The target is a ChsH2 rubredoxin-like zinc ribbon domain-containing protein from Patulibacter, or possibly one domain of it. The site is a set of strands and neighbouring loops, with both nonpolar and charged side chains.

Target sequence: MSTPLRIPICDRCALALWPPRTLCPRCGGGAWREGDGSRGRAEQTTDLTGDGAPRLATVRLDAGPVVIARAPGVAAGDRVTLSLDAGALQADPDPGSHDRG

The starting minibinder, 73 residues long: GETVEADAYSVRKGKSFTATIDPETFEPSADDPELQALLSKLTLLKVLKSSDGITRIIFQDKDGDYWLFQYPN

Structure prediction before any mutation:
Amino acid sequence: MSTPLRIPICDRCALALWPPRTLCPRCGGGAWREGDGSRGRAEQTTDLTGDGAPRLATVRLDAGPVVIARAPGVAAGDRVTLSLDAGALQADPDPGSHDRG
Amino acid sequence: GETVEADAYSVRKGKSFTATIDPETFEPSADDPELQALLSKLTLLKVLKSSDGITRIIFQDKDGDYWLFQYPN
């Protein structure tokens, strides 16, 4: 079952990051709130070798951090929606990413 | 060379840990023997330099799971 990605945001300095950390690397704060990490833009894609190997993408989240996700059907430059599926990040193209119109 | 501390993350399982990596050879290591045994079986697939100034390295383990290692340039 997949859920939209939620990411930690530092309560002190508002740094968003992935994966979660105990202390904020920018300000040293230990308090975190949950933010929306479900929207972003793919920057690079790479196809891995092997039967059934997925495409991966680097995705710049609207919230700021870059993550890597499984990204079937995603091209560089696409708007994508990020979700966790059994603990693994998945990026899917937003509706209309391939519509050109 | 110098080694750097990297965050490591299993793409399939969501597990994470900290490991040391050699930025010249991309060989990972850890003090924990069970973790070191896992690391010794990873196959390097790809090195990515991202727009955020982070180097990301993709490995595959013996079960076919992908591991992402990342550290600042």
């Amino acid at each position: 079952m997949s859920t939209p990605l939620r990411i930690p945001i530092c309560d002190r300095c508002a740094l968003a990051l992935w994966p979660p950390r105990t202390l904020c690397p920018r300000c040293g704060g230990g308090a975190w709130r949950e933010g929306d990490g479900s929207r972003g833009r793919a920057e690079q894609t790479t196809d891995l070798t092997g039967d059934g190997a997925p495409r991966l993408a680097t995705v710049r989240l609207d919230a700021g951090p870059v993550v890597i996700a499984r990204a079937p059907g995603v091209a560089a430059g696409d708007r994508v929606t990020l979700s966790l599926d059994a603990g693994a990040l998945q990026a899917d193209p937003d509706p209309g990413s391939h519509d050109r119109g | 060379g110098e080694t750097v501390e990297a965050d490591a993350y299993s793409v399939r399982k969501g597990k994470s840990f900290t490991a040391t990596i050699d930025p010249e050879t991309f060989e990972p290591s850890a003090d924990d023997p069970e973790l070191q045994a896992l690391l010794s079986k990873l196959t390097l697939l790809k090195v990515l330099k991202s727009s955020d100034g982070i180097t990301r390295i993709i490995f595959q383990d013996k079960d076919g799971d992908y591991w992402l290692f990342q550290y600042p340039n």

All structures and outcomes here are computed, with no experimental confirmation. Each design is made from, and compared with, the best one so far, called the parent sequence.

## Design 1: V11L/L68I/Q70E

The binder's loop residue V11 grows to leucine, while on strand 6 L68 becomes isoleucine and Q70 becomes glutamate. The starting binder cannot be placed reliably, so their original contacts are unknown.

The modelled interface improves greatly, and this becomes the parent sequence. L11 rests on target L56 and the binder's I68 meets the target's own I68, while E70 has no lasting partner. Nonpolar packing probably settles the binder, though no substitution can be credited alone.

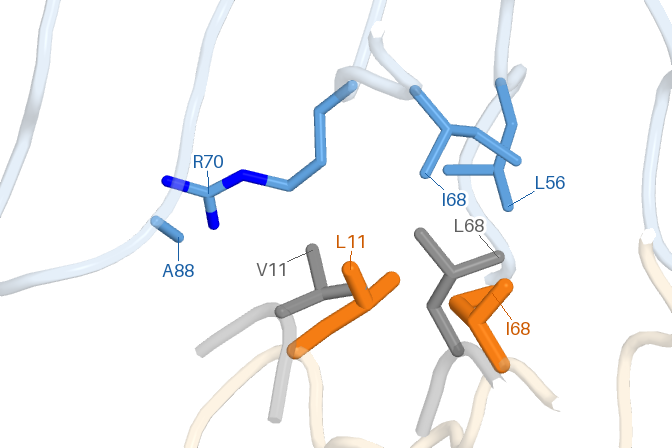
V11L and L68I with target L56, I68, R70 and A88; old side chains are gray, new ones orange and target residues blue. Only one of the repeated predictions is pictured each time, with dashes for its possible hydrogen bonds; the text counts only contacts that most of the models share.

## Design 2: Y9Q/G14Q/S16A

On binder strand 1, Y9 lies against target I68. Loop residue G14 and strand 2 residue S16 make no consistent contact.

Predicted affinity decreases sharply, and the binder has no dependable placement. Losing the aromatic ring may remove support that this parent sequence needs, but the substitutions cannot be separated.

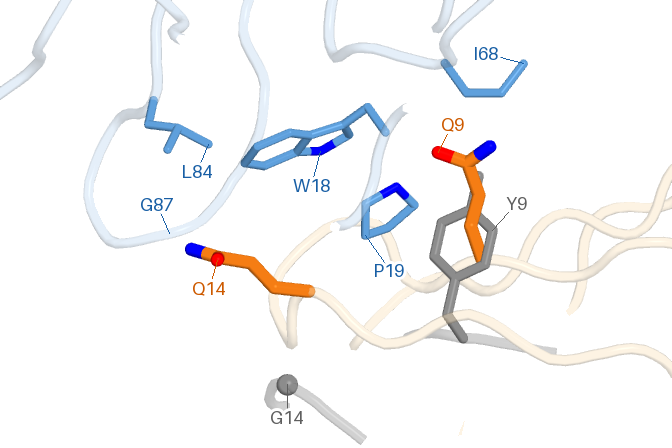
Y9Q and G14Q with target W18, P19, I68, L84 and G87.

## Design 3: K46D/S51K/F59K

Binder K46 touches target T46, and loop residue S51 hydrogen-bonds to target E43 and R60. F59, on strand 5, is outside the interface.

This is a much poorer predicted binder. D46 hydrogen-bonds to T46, but neither new lysine engages the target, and binder Y9 leaves target I68. Lysine may sit badly near the positive R60, and replacing F59 could disturb the binder's own fold.

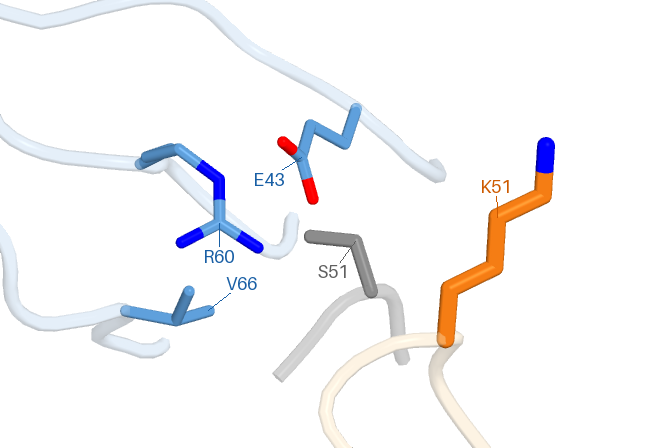
S51K with target E43, R60 and V66.

## Design 4: K49Q/D52L/Y66L

K49, on binder strand 4, makes a backbone hydrogen bond to target Q44. D52 leans on target V66, and the binder's Y66, on strand 6, covers target L48 and P54.

The combination is predicted to destabilize the complex severely, leaving no reliable arrangement. Leucine perhaps cannot span the nonpolar surface that the tyrosine ring covers.

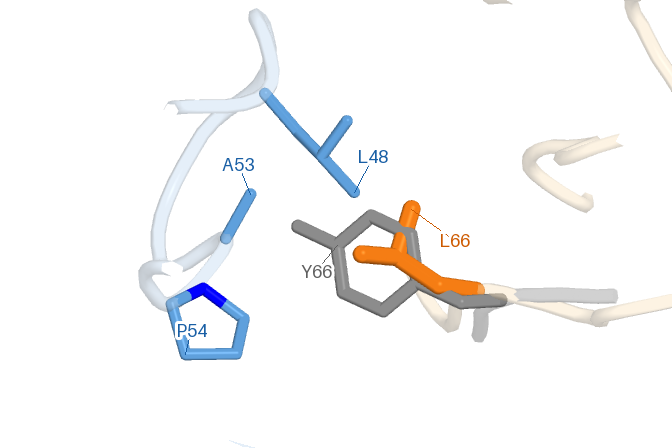
Y66L with target L48, A53 and P54.

## Design 5: L35D/S50T/R56W

Binder S50 hydrogen-bonds to target Q44, and R56, on strand 5, lies against target V66 and bonds to its backbone. L35, in the helix, has no regular target contact.

The modelled interface deteriorates badly. W56 spreads over target T58, V66, V67 and I68, and T50 touches V66, but binder Y9 loses its packing and K49 its backbone bond. The bulky indole may displace other contacts, or aspartate may unsettle the helix.

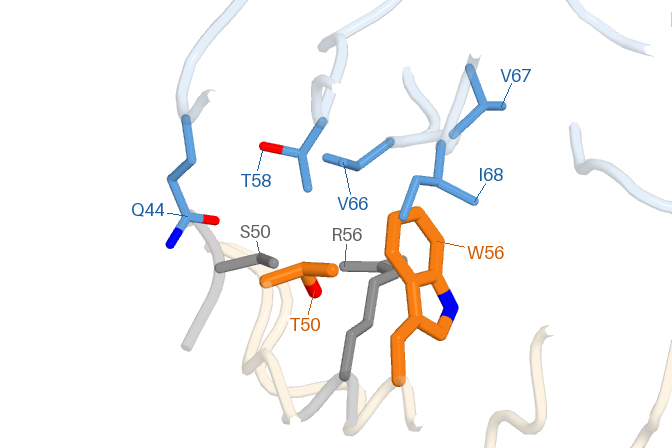
R56W and S50T with target Q44, T58, V66, V67 and I68.

## Design 6: Y9Q/S50A/I68L

Binder Y9 and I68 both sit against target I68, and S50 offers its hydroxyl to target Q44.

Predicted affinity increases, and all these substitutions pass into the parent sequence. Q9 fits against target P19, V67 and I68 and hydrogen-bonds to the backbone of V66 and I68. L68 reaches target T58 as well as I68, A50 only grazes Q44, and L11 moves from target L56 to I68, A69 and R70. A glutamine amide can both donate and accept hydrogen bonds, which plausibly suits exposed strand backbone. Y9Q also appears in design 2, so its value seems to depend on the surrounding sequence.

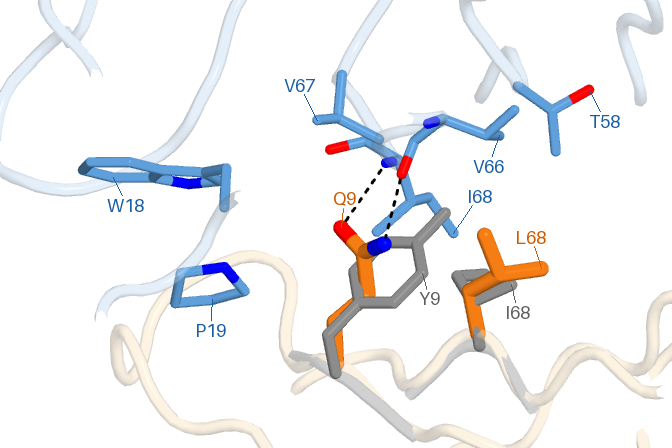
Y9Q and I68L with target P19, T58, V66, V67 and I68, the old binder overlaid on the new pose.

## Design 7: L11V/G14I/L48S

Binder L11 nestles among target I68, A69, R70 and L89. G14 brushes target P19, and the binder's L48 rests on target Q44.

The result is a poorer predicted binder. V11 keeps I68 and R70 and forms a backbone bond with L89, but loses A69. I14 meets target W18 and P20, and S48 bonds to Q44. These gains may not repay the hydrogen bonds lost between binder strand 2 and target R21.

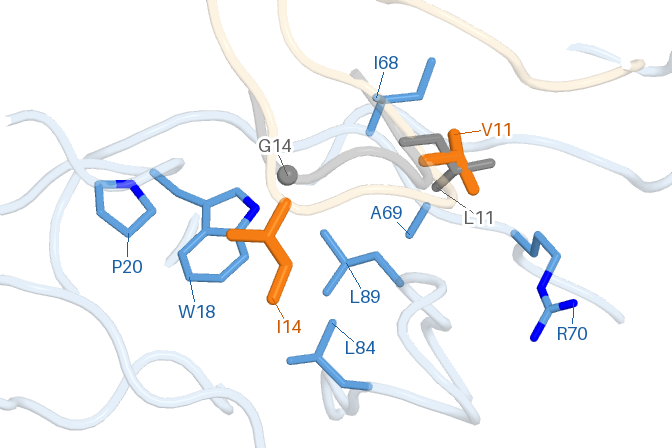
L11V and G14I with target W18, P20, I68, A69, R70 and L89.

## Design 8: S10V/R12E/L68W

Binder S10 skims target P19 and I68, while L68 contacts T58 and I68. Loop residue R12 touches target A88 and bonds to the backbone of A86, close to the similarly charged R70.

Predicted affinity decreases steeply, and no trustworthy pose emerges. Reversing the charge near R70 looks attractive, but any benefit may be outweighed by lost arginine contacts or crowding from tryptophan.

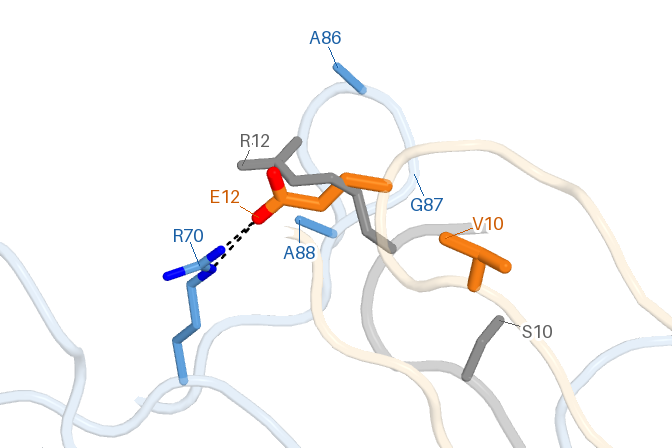
R12E and S10V with target R70, A86, G87 and A88.

## Design 9: S10D/F17Q/K49R

Binder F17 hydrogen-bonds through its backbone to target R21. S10 makes glancing contact with target P19 and I68, as K49 does with Q44.

The modelled interface deteriorates greatly. R49 gains a backbone bond to Q44, but D10 and Q17 hold nothing, S16 loses P19 and R21, and L11 leaves target I68. The phenylalanine ring may help position strand 2 from within the binder.

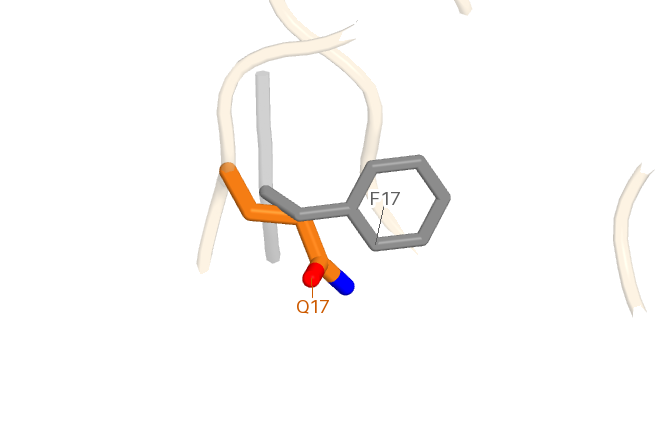
F17Q, the old binder overlaid on the new pose, with no target residue near enough to draw.

## Design 10: S10P/K46E/E70N

Binder S10 lightly touches target P19 and I68, K46 lies on target T46, and E70 now contacts target V66.

These substitutions are predicted to destabilize the complex strongly. P10 and E46 keep similar contacts, but N70 disengages, strand 2 loses bonds to target R21, and R56 loses a salt bridge to target E43. Proline lacks a backbone NH and may distort strand 1.

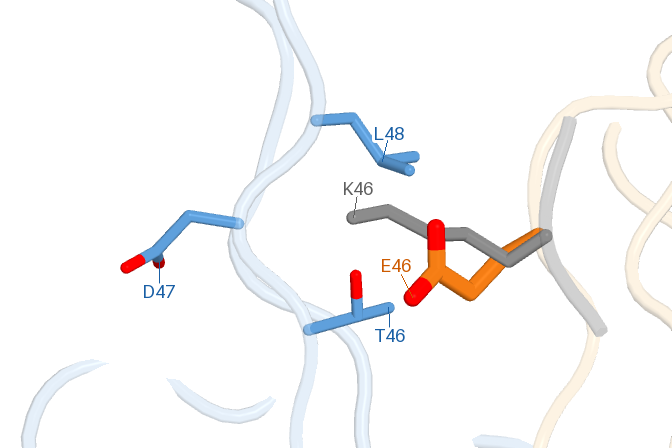
K46E with target T46, D47 and L48.

## Design 11: Q9N/R56K/L68V

Each side chain shortens. Binder Q9 bonds to the target backbone, and L68 contacts target T58 and I68. R56 pairs with target E43, bonds to Q44 and lies over T58 and V66, near R60.

A far poorer predicted binder results, in a shifted pose. N9 scarcely reaches P19, V68 keeps only I68, and K56 moves to target V66 and I68 without the salt bridge. Reach probably matters at these positions.

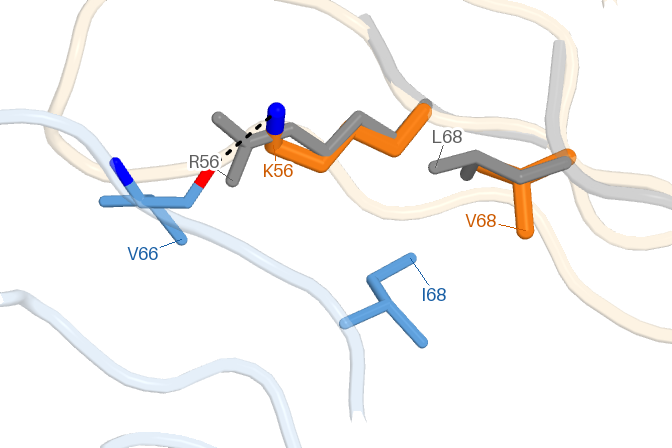
R56K and L68V with target V66 and I68, the old binder overlaid on the new pose.

## Design 12: K15P/K46R/L48E

Binder loop residue K15 grazes target P19. On strand 4, K46 and L48 rest on target T46 and Q44, respectively.

There is a large decrease in predicted affinity, and the binder shifts. R46 bonds to Q44, E48 only skims Q44 and T58, and P15 is out of contact. Bonds to target R21 are again lost. A stiffened loop or a charge in place of leucine could be responsible.

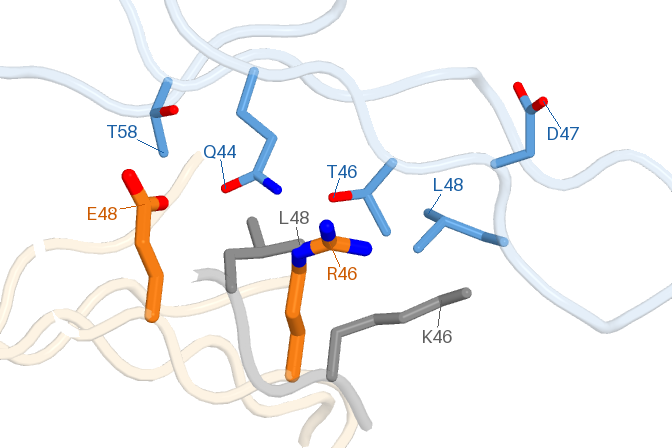
K46R and L48E with target Q44, T46, D47, L48 and T58.

## Design 13: G14Q/S16A/S51D/D52T

Binder G14 brushes target P19, while S16 touches P19 and hydrogen-bonds to R21. In another loop, S51 now has no persistent partner and D52 just reaches target R60.

This set is predicted to stabilize the complex and is carried forward. Q14 lies against target W18 and bonds to the backbone of G87, and A16 sits against P19 and R21. Glutamine plausibly helps by bridging target loops that glycine cannot reach. D51 and T52 make no stable contact, so any contribution from them is unexplained. With Q9 already present, every substitution from design 2 is now accepted in a different background.

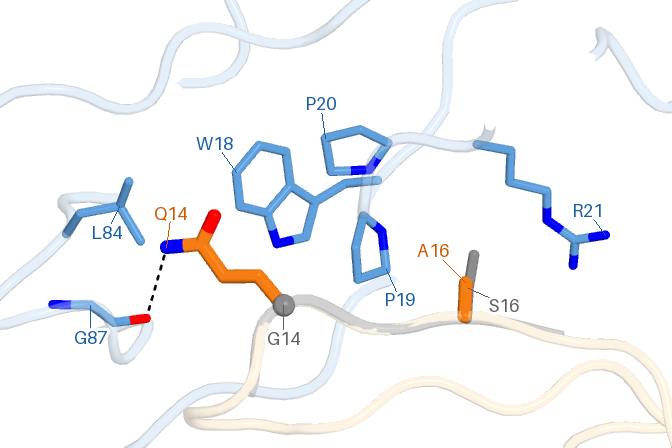
S16A and G14Q with target W18, P19, P20, R21, L84 and G87.

## Design 14: Q9R/A50H/L68Y/E70N

Binder Q9 holds the backbone of target V66 and I68, and L68 contacts T58 and I68. A50 and E70 have marginal contact with target Q44 and V66, respectively.

The design is a much poorer predicted binder and cannot be placed with confidence. Larger side chains at binder positions 9, 50 and 68 may overfill the interface.

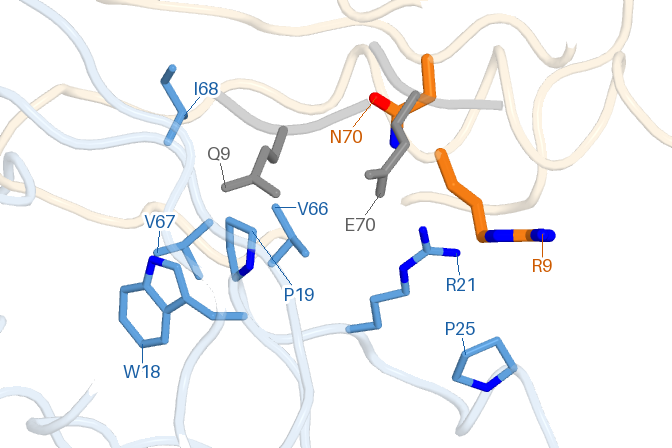
Q9R and E70N with target W18, P19, R21, V66, V67 and I68, the variant overlaid on the earlier pose.

## Design 15: Q9E/R12A/Q14K/F17V

Binder Q9 bonds to the target strand, R12 touches target A88, Q14 links W18 and G87, and F17 now only skims R21.

The modelled interface deteriorates severely as the pose moves. None of the new residues keeps a contact, and binder D7 loses its salt bridge to R21. Glutamate matches glutamine in size, but its charged side chain cannot donate a hydrogen bond, which may explain part of the loss.

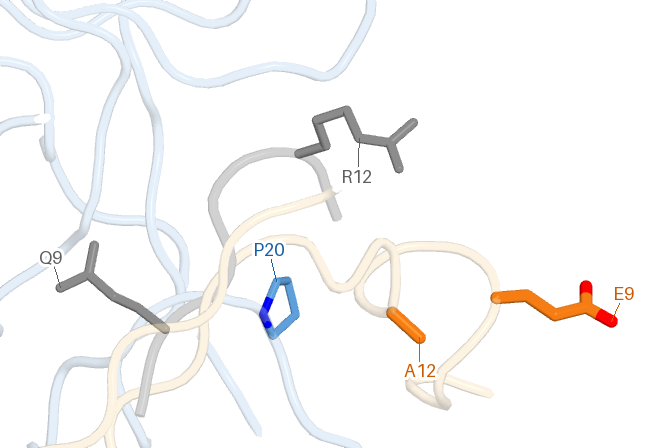
Q9E and R12A with target P20, the old binder overlaid on the new pose.

## Design 16: Q9Y/L11D/A37E

Binder Q9 and L11 together cover the target strand from V66 to R70. Helix residue A37 does not engage the target.

Predicted affinity decreases greatly. None of the replacements finds a steady partner, and binder D7, A16 and T18 release target R21. Tyrosine is tolerated in design 1, so suspicion falls especially on aspartate, which is costly to bury where leucine sat.

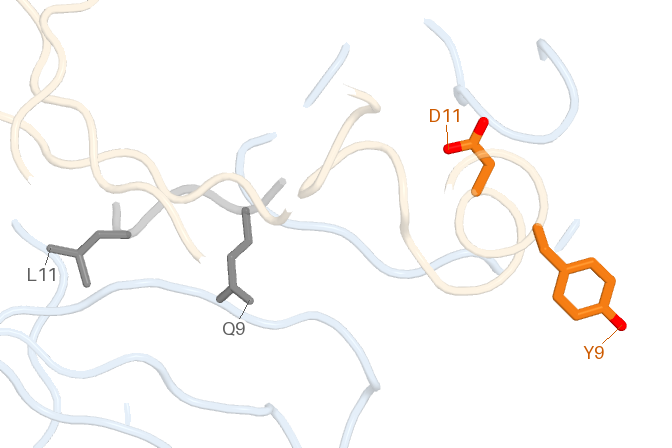
L11D and Q9Y, the old binder overlaid on the new pose, with no target residue near enough to draw.

## Design 17: Q9N/R12Y/K46N/L68M

Binder Q9 grips the target backbone, R12 touches target A88, K46 now lies on target L48, and L68 meets T58 and I68.

Together the substitutions are predicted to destabilize the complex greatly. M68 adds target V66 and N46 bonds to T46, but N9 and Y12 are disengaged. As in design 11, asparagine appears too short to stand in for glutamine.

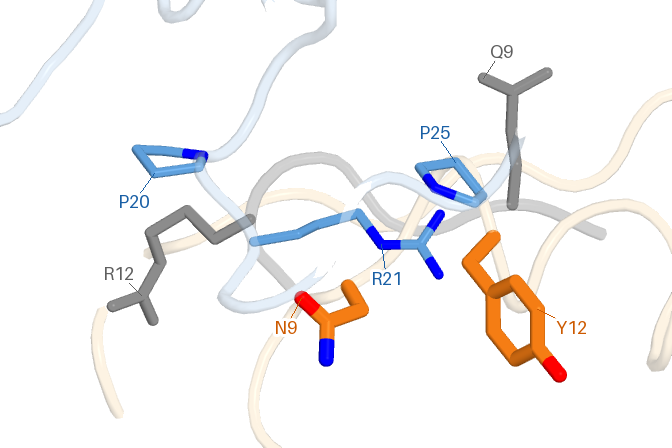
Q9N and R12Y with target P20, R21 and P25, the old binder overlaid on the new pose.

## Design 18: Q9M/T18D/Y66F

Binder Q9 hydrogen-bonds to the target strand and T18 to target R21, while Y66 covers target L48, P54 and L56.

This is a far poorer predicted binder, with no reliable pose. Methionine has the length but lacks the amide, a plausible cause, although the altered T18 or the missing tyrosine hydroxyl may also matter.

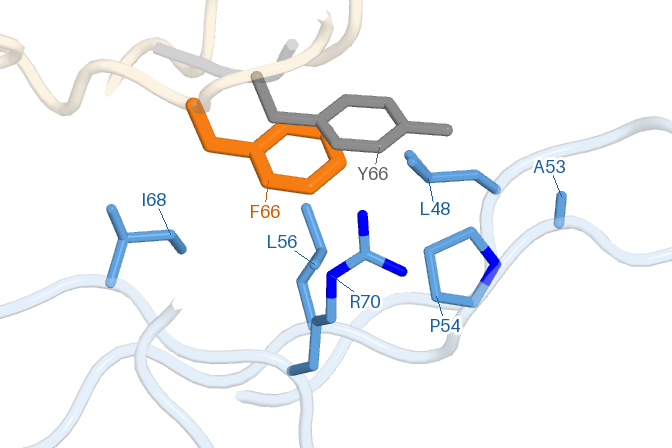
Y66F with target L48, A53, P54, L56, I68 and R70.

## What the predictions favor

The best design overall is design 13: GETVEADAQSLRKQKAFTATIDPETFEPSADDPELQALLSKLTLLKVLKADTGITRIIFQDKDGDYWLFEYPN

It differs from the start by Y9Q/V11L/G14Q/S16A/S50A/S51D/D52T/Q70E and is a far better predicted binder, with a confidently modelled interface.

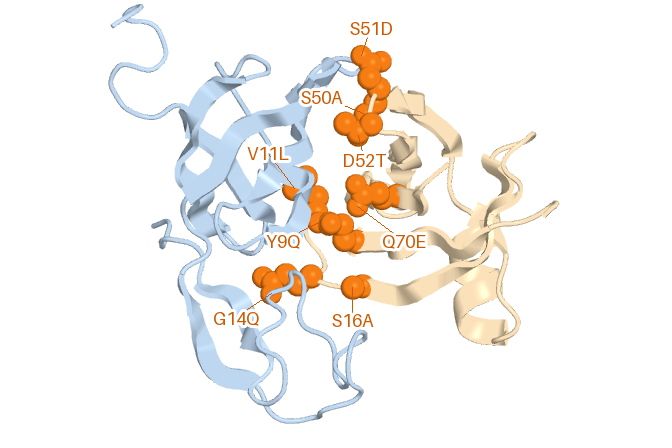
The final complex, with the target pale blue, the binder pale orange and side chains that differ from the start as orange spheres.

Since substitutions always come in groups, preferences at single positions are inferences. Around target I68, the predictions favor glutamine at binder position 9 to bond with the strand backbone, and medium-sized aliphatic side chains at L11, I58 and L68. Beside these, the binder's aromatic Y66 covers target L48, P54 and L56, with L45 and K46 also against target L48.

Polar contacts complete the modelled interface. Binder R56 pairs with target E43 and bonds to Q44, which binder L48 also touches. Target R21 receives a salt bridge from D7, a hydrogen bond from T18 and packing from the small A16. Binder Q14 links target W18 and G87, while R12 rests on A88.

The predictions disfavor designs that replace Q9 once its bonds are established, shrink or charge L11, put a large aromatic at binder position 68, replace R56 or Y66, or introduce proline at 10 or 15. Above all, they favor keeping the contacts around target I68 and R21 intact together, since a new contact elsewhere repeatedly fails to make up for their loss.